User: The target is an RNA-binding S4 domain-containing protein from Alphaproteobacteria, possibly just one domain of it, and the binder is a nanobody.

Target sequence: MRLDKWLWHARFFKTRSLATRYIEKSRCRIDGRVVDKAHATVAPGMVLTFALGPKVRVVRVVALGERRGPAPEARSLYEEIEPR

Starting nanobody: EVQLVESGGGLVQAGGSLRLSCAASGSLSNIIVMGWYRQAPGKQRVVVASIFSDGGTMYSNSVKGRFTISRDNAKNTVYLQMNSLKPEDTAVYYCWLLKRGSPAYWGQGTQVTVSS

Co-folded model of the target and the binder:
């Protein structure tokens, strides 16, 4: 799945265009590597790092999702990486 | 297995500085990111600063411009230089490390207390 679409499915961005513009600023990382292409491929198990507002987010992709659903469904698409 | 050992915490007056250290040992291949979390009393853990294998860094807005993360690859040690400390920086600071394909590792934490 395209990175811009997945970020939008997961509700990290309100619109797909916002996700695309963010990715093109080279501020998103997949498995620690900077990406600047909105069409970069996302798959389950990959780790994404990005700044969203005041916070740095580190998430593992759990699922790609069939749609941009409500917030509980969107939260099921990833897990936050944090110490146990 | 990875072990992380934090040091450098303590009590400091507001406006002061501290330097935290995190020495990593064990199986250190395929590191995606190392960094620092903090947990203030009654709050959730939040990411403070991260450093990636390419040397890039990310900071939360609350510490940007005041805190600096750095890494000494020869010693497998990550540092957090904390300047202009505020009482709201009072927390337990945890070093953490993420490898590709593994759960995150984190240390026992070090207490930082900033008095007004």
């Amino acid at each position: 799945m395209r990175l811009d679409k997945w970020l939008w499915h997961a509700r990290f961005f309100k619109t797909r265009s916002l996700a695309t513009r963010y990715i093109e600023k080279s501020r998103c990382r997949i498995d620690g590597r900077v990406v600047d292409k909105a069409h970069a491929t996302v798959a389950p198990g990959m780790v994404l790092t990005f700044a969203l507002g005041p916070k740095v987010r580190v998430v593992r992709v759990v699922a790609l999702g069939e749609r941009r659903g409500p917030a509980p469904e969107a939260r099921s698409l990833y897990e936050e990486i944090e110490p146990r | 297995e990875v072990q992380l050992v934090e040091s450098g915490g303590g009590l400091v007056q507001a406006g002061g500085s501290l330097r935290l250290s995190c020495a990593a040992s064990g199986s250190l291949s395929n590191i995606i990111v190392m960094g620092w979390y903090r947990q203030a009393p009654g709050k959730q853990r939040v990411v403070v600063a991260s450093i990636f294998s390419d040397g890039g860094t990310m900071y939360s807005n609350s510490v940007k411009g005041r805190f600096t993360i750095s890494r000494d690859n020869a010693k497998n040690t990550v540092y957090l230089q904390m300047n202009s400390l505020k009482p709201e920086d009072t927390a337990v600071y945890y070093c953490w490390l993420l490898k590709r394909g593994s759960p995150a590792y984190w240390g026992q934490g070090t207490q930082v207390t900033v008095s007004s």

Where is the site?

Reply: It spans target strands carrying V47, T49 and R60, the loop around R29 to V34, and the tail near I81 and P83. Numbering is sequential along each chain, with no antibody scheme. The structures are all computed, so every effect on binding is a prediction.

User: How do you rate I32→A/F52→Y/S53→A as a change to the nanobody?

Reply: Very harmful, by prediction. Originally, I32 in CDR1 lies against target D31 and V47, F52 in CDR2 covers target R29, G32 and T49, and S53 has no steady partner. The variant has no reliable modelled placement, so the contacts cannot single out a cause. The starting design remains the running best.

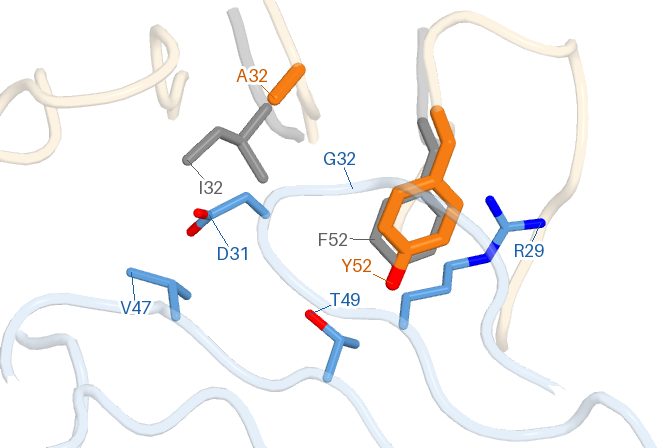
F52→Y and I32→A near target R29, D31, G32, V47 and T49, with old side chains gray, new ones orange and target residues blue. Only one of the repeated predictions is pictured each time, with dashes for its possible hydrogen bonds; only those that persist from model to model count as bonds in the text.

User: What is the verdict on L98→V/P103→D: tighter, looser or the same?

Reply: Tighter, the models say. In CDR3, the shorter V98 keeps contact with target I81 but lets go of target V47. P103 has no steady partner, whereas D103 forms a salt bridge with target R60. Binder M58 also gains contact with target R29. Either mutation could be responsible, and both enter the running best.

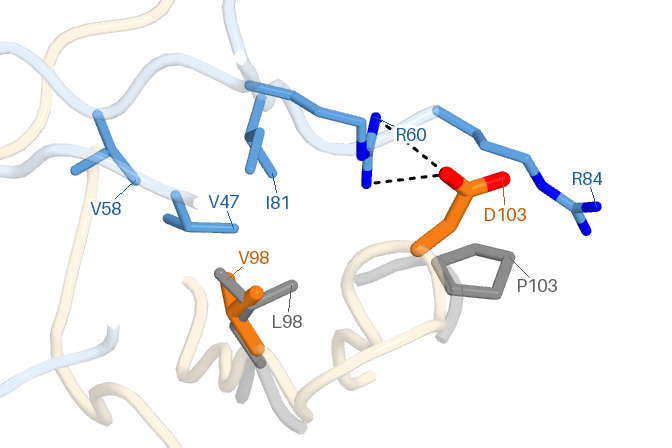
L98→V and P103→D with target V47, V58, R60, I81 and R84.

User: How does I32→A/F52→Y/M58→E affect the favourability of binding?

Reply: Predicted favourability goes up, and this becomes the running best. A32 and Y52 keep their predecessors' partners. In CDR2, M58 touches target R29, T49, F50 and V56, while E58 keeps only V56. The nanobody shifts: its framework loses contacts with target P54 and V56, and its S53 hydrogen-bonds to the backbone of target D31 and G32. A closer fit to that loop may explain the gain. I32→A and F52→Y also belong to the first variant, so their company evidently matters.

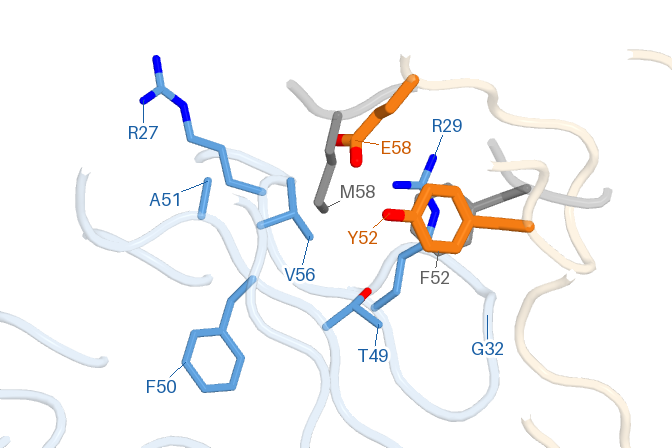
F52→Y and M58→E with target R27, R29, G32, T49, F50, A51 and V56.

User: Should I expect V98→Y/R100→K/S102→D to leave binding intact or change it?

Reply: Expect a change, much for the worse, with no credible modelled complex. In the running best, V98 touches target V47 and I81, R100 rests on target M46 and forms a salt bridge with target D31, and the S102 backbone hydrogen-bonds to target R60. Tyrosine may be too bulky at 98, but these CDR3 mutations cannot be separated here.

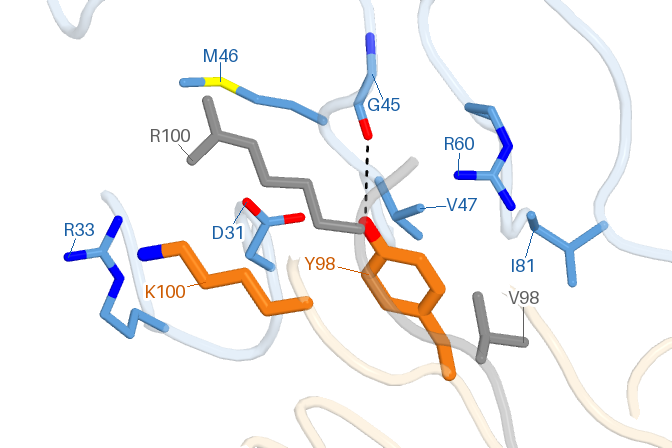
R100→K and V98→Y with target D31, R33, G45, M46, V47, R60 and I81.

User: What does E58→Y/R100→V do to binding?

Reply: Decline, and the predicted drop is steep. Tyrosine puts a large ring where E58 meets target V56, and valine cannot reproduce R100's charge pairing with target D31. Either might matter, but the variant finds no dependable position on the target.

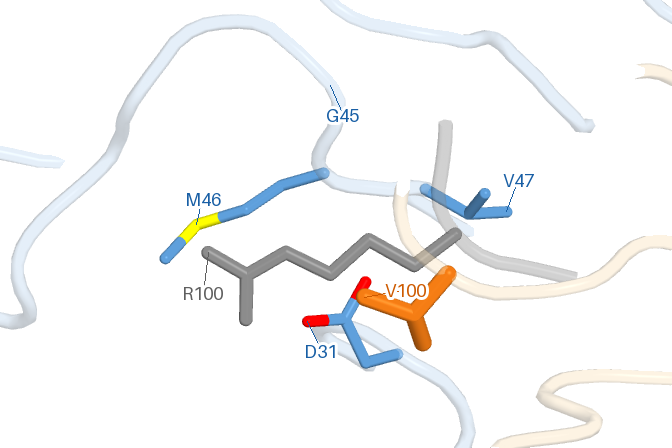
R100→V with target D31, G45, M46 and V47.

User: How would you rate S53→A?

Reply: Beneficial, most likely, according to the models. The serine hydrogen-bonds to the backbone of target D31 and G32. Alanine has no hydroxyl, but its own backbone bonds to that of target G32, and it nestles against G32 and R33. A small nonpolar side chain may let the two backbones meet more comfortably. This mutation, also part of the first variant, helps on its own here and joins the running best.

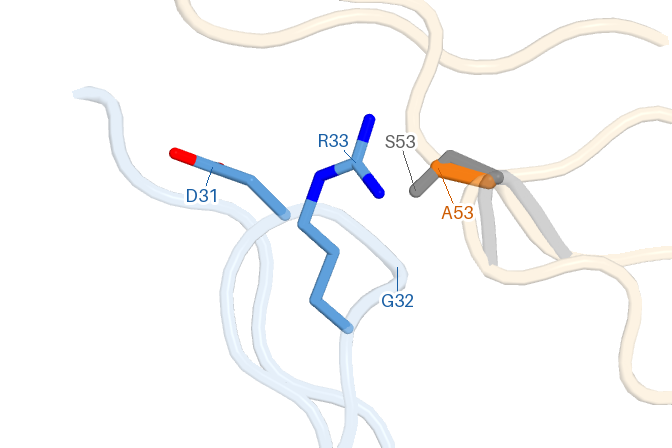
S53→A with target D31, G32 and R33.

User: Is binding tighter, looser or the same with G101→D/D103→P?

Reply: About the same in the prediction, so the running best stands. D101 preserves the glycine's backbone hydrogen bond with target G45, which needs no particular side chain. Proline at 103 gives up the salt bridge with target R60, but also removes a negative charge near target E79. Those effects may offset each other.

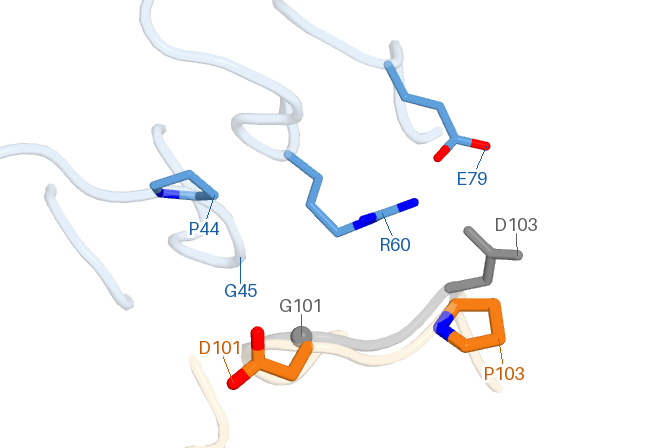
G101→D and D103→P with target P44, G45, R60 and E79.

User: What happens to the favourability of binding with E58→L/W96→M/R100→K?

Reply: Computed favourability falls sharply. L58 adds target F50 to its contact with V56, M96 loses tryptophan's faint touch on target V58 and I81, and K100 stays against target D31 without the salt bridge or the M46 contact. The nanobody shifts, regaining framework contacts with target P54 and V56 while Y52 and A53 lose target G32. This partly reverses the earlier shift, suggesting that holding the G32 loop is worth more than those framework contacts.

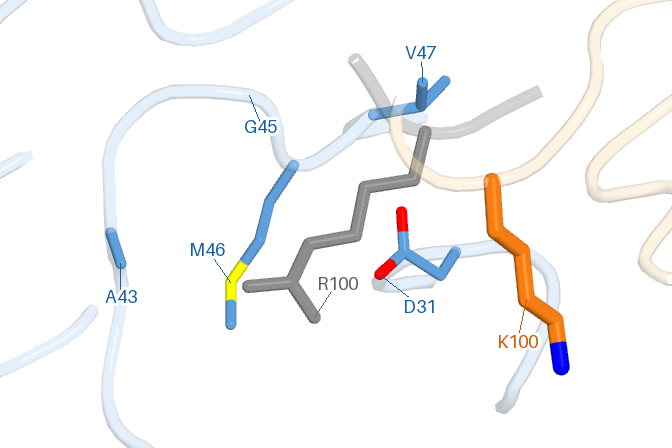
R100→K with target D31, A43, G45, M46 and V47.

User: Would Y52→E leave binding intact or change it?

Reply: It is predicted to make binding far worse, leaving no convincing placement. The tyrosine lies across target R29, G32 and T49. Glutamate could in principle pair with that arginine, but it lacks the ring's broad, flat surface, which is probably what this patch needs.

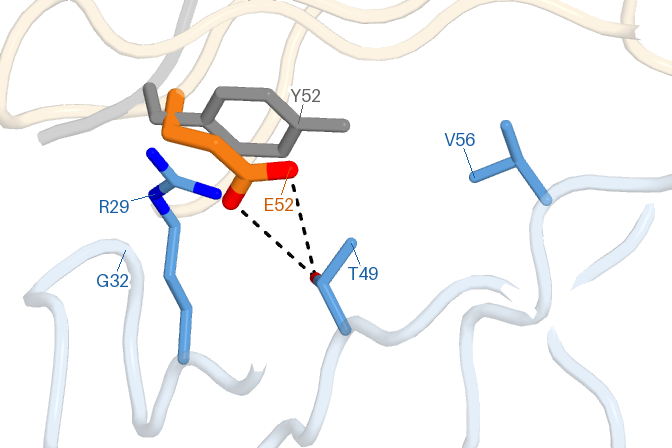
Y52→E with target R29, G32, T49 and V56.

User: Can you sum up D103→P's effect?

Reply: None, or close to it, in the models. Proline only grazes target R60 and carries no charge to oppose target E79. With the mutation isolated, the salt bridge looks dispensable. That hints that L98→V drives the earlier paired gain, though the surrounding design differs. The running best keeps D103.

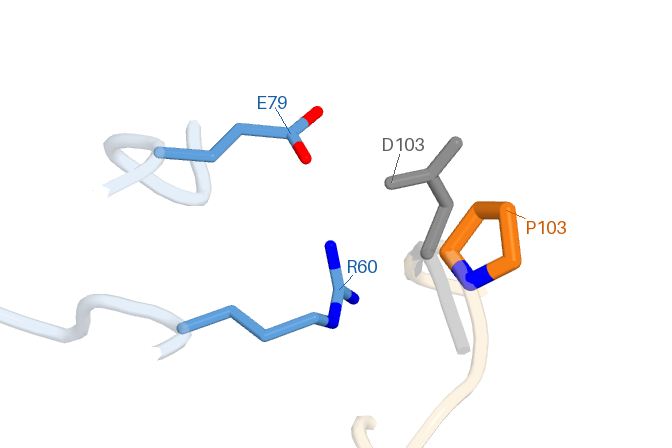
D103→P with target R60 and E79.

User: What rating does R100→K/S102→Y get?

Reply: Most likely harmful, as modelled. Here K100 keeps the salt bridge with target D31 and the contact with target M46. Y102, however, loses the backbone hydrogen bond to target R60 and only brushes it. Framework contacts with target P83 and R84 also rearrange. The lost bond is a plausible cause, though lysine may contribute.

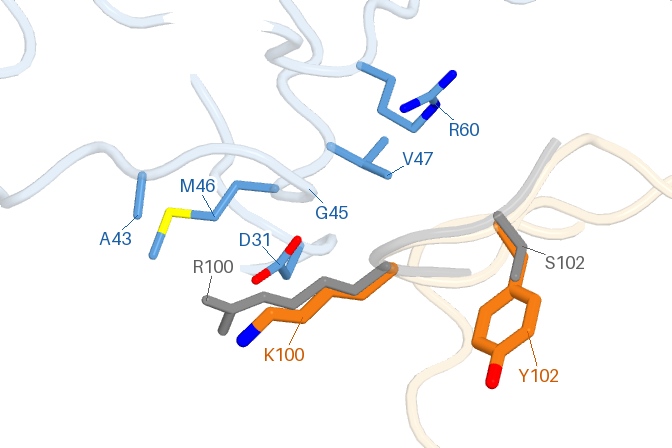
R100→K and S102→Y with target D31, A43, G45, M46, V47 and R60.

User: And the verdict on E58→K/D103→N/A104→V?

Reply: Looser, by prediction. K58 still touches target V56, N103 loses the salt bridge with target R60, and V104 presses on target I81, which alanine hardly reaches. Binder R45 loses target P83. Since the bridge appears expendable, suspicion falls on the charge reversal at 58 or the extra bulk at 104, but the contacts do not settle it.

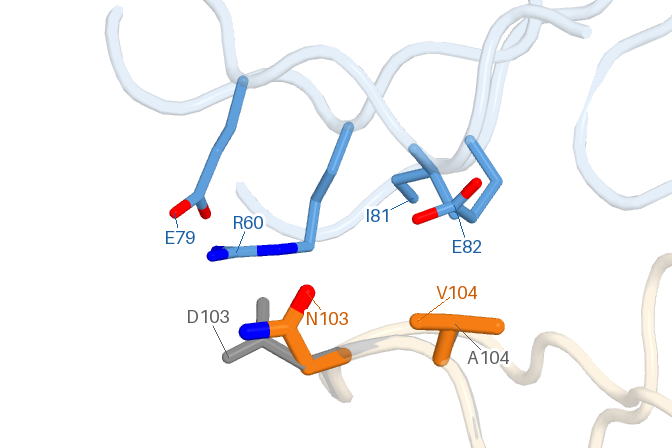
D103→N and A104→V with target R60, E79, I81 and E82.

User: How does favourability respond to D103→S?

Reply: It is predicted to be essentially unaffected, and the running best stays. Serine only skims target R60 and E79. As with proline, an attraction and a repulsion vanish together, which may be why aspartate offers little net advantage between these opposite charges.

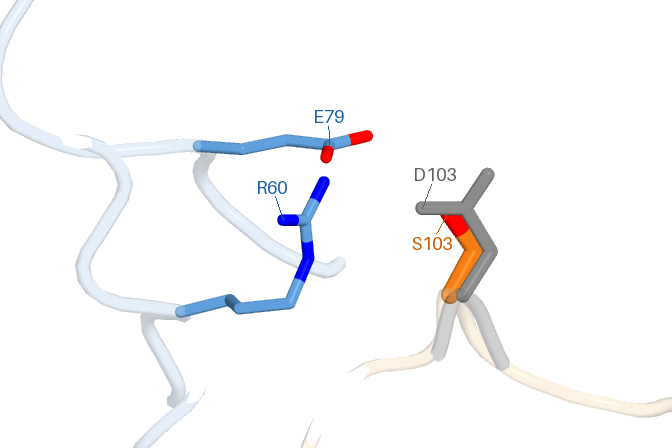
D103→S with target R60 and E79.

User: Should I expect binding to stay intact or change with R100→D?

Reply: Expect a large change for the worse, with no trustworthy modelled complex. Arginine reaches along target M46 and pairs with target D31. Aspartate is much shorter and would bring a negative charge toward that acid, so lost packing and repulsion probably combine.

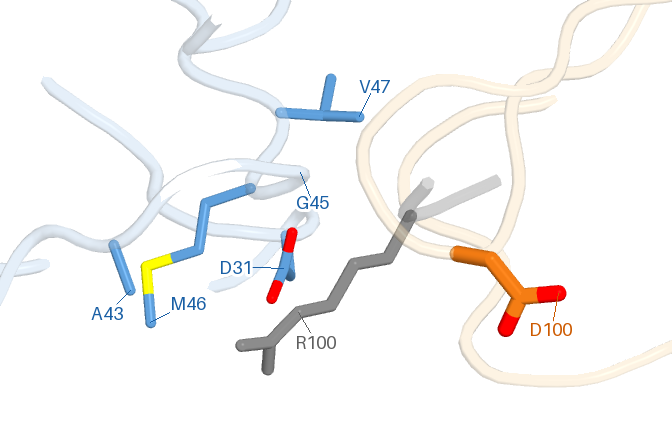
R100→D, with the variant overlaid on the earlier design's pose, near target D31, A43, G45, M46 and V47.

User: What verdict describes binding with A32→L/Y52→R/K99→R?

Reply: Decline, predicted to be severe. Leucine adds bulk where A32 meets target D31 and V47, arginine replaces the ring lying on target R29, and K99 in CDR3 has only a glancing contact with target V47 to begin with. No reliable arrangement emerges, so the blame cannot be divided.

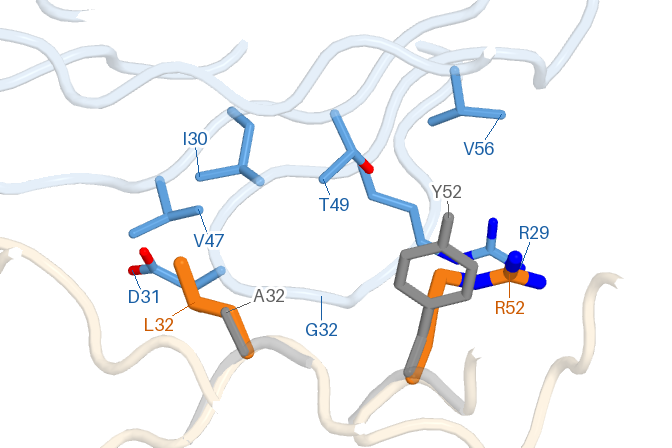
Y52→R and A32→L, with the variant overlaid on the earlier design's pose, near target R29, I30, D31, G32, V47, T49 and V56.

User: How do you rate Y52→R alone?

Reply: Very harmful in the prediction, again without a credible placement, so it could account for the previous result by itself. Arginine may be repelled by target R29, but glutamate fares badly here too. The likelier shared cause is losing the aromatic ring over target R29, G32 and T49.

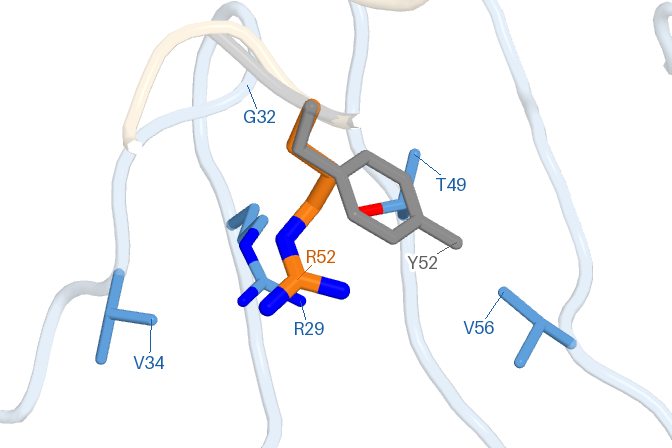
Y52→R, with the variant overlaid on the earlier design's pose, near target R29, G32, V34, T49 and V56.

User: Tighter, looser or the same for A32→N/D54→E/R100→F?

Reply: Much the same, as computed, although the nanobody shifts. N32 trades contact with target D31 and V47 for a hydrogen bond to target T49. In CDR2, E54 keeps the salt bridge with target R29 but loses the aspartate's hydrogen bonds to the backbone of target G32 and V34. F100 lies on target D31 and G32 with no salt bridge. The framework loses target P83 and gains target P54, K55 and V56. The new contacts may compensate, so R100 is replaceable in this combination. The running best is unchanged.

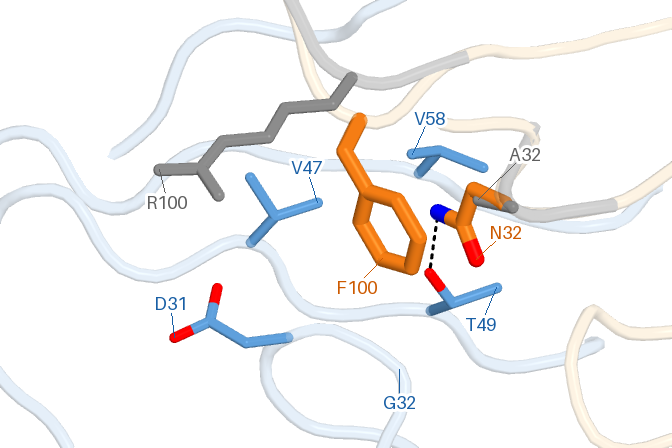
R100→F and A32→N, with the old binder overlaid on the new pose, near target D31, G32, V47, T49 and V58.

User: How is favourability affected by D54→S/E58→Y/R100→I?

Reply: It is predicted to fall a long way, with no dependable placement. Serine removes the charge that pairs with target R29, isoleucine removes the one that pairs with target D31, and tyrosine adds bulk by target V56. Both variants with Y58 fare badly, but both also replace R100, so the cause stays open.

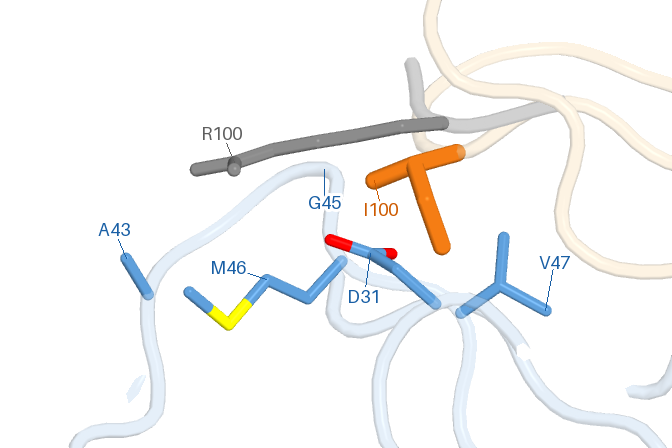
R100→I, with the variant overlaid on the earlier design's pose, near target D31, A43, G45, M46 and V47.

User: Which design is best overall?

Reply: The one carrying I32→A/F52→Y/S53→A/M58→E/L98→V/P103→D. It is predicted to bind far better than the start, with moderate confidence in its interface.

Its sequence: EVQLVESGGGLVQAGGSLRLSCAASGSLSNIAVMGWYRQAPGKQRVVVASIYADGGTEYSNSVKGRFTISRDNAKNTVYLQMNSLKPEDTAVYYCWLVKRGSDAYWGQGTQVTVSS

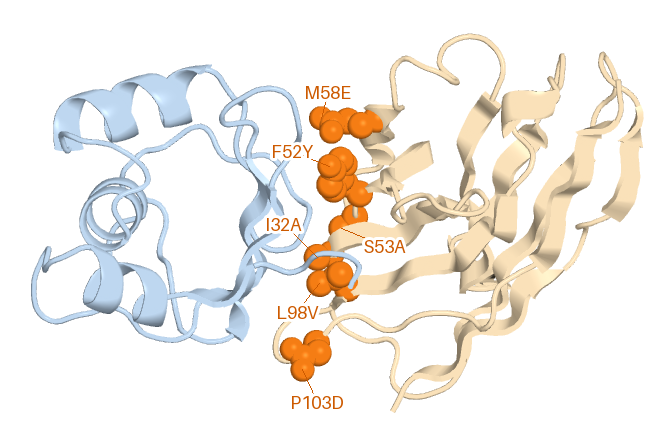
The whole final complex, with the target pale blue, the binder pale orange and side chains that differ from the start as orange spheres.

User: What does this target want from a binder?

Reply: The predictions favor a close fit around the target loop from R29 to V34. On the binder, that means an aromatic ring at 52, alanine at 53 with its backbone against target G32, and probably an acid at 54 to pair with target R29. Arginine at 100 suits target D31 and M46, although phenylalanine is tolerated alongside other mutations in a shifted arrangement.

With less certainty, since they only change in groups, the models favor alanine at 32, glutamate at 58, valine at 98 against target V47 and I81, and serine at 102 with its backbone bonded to target R60. Position 103 is permissive, accepting aspartate, proline or serine. The predictions argue against a charged replacement for the ring at 52 and against aspartate at 100, and they suggest caution with bulky residues at 58, 98 and 102.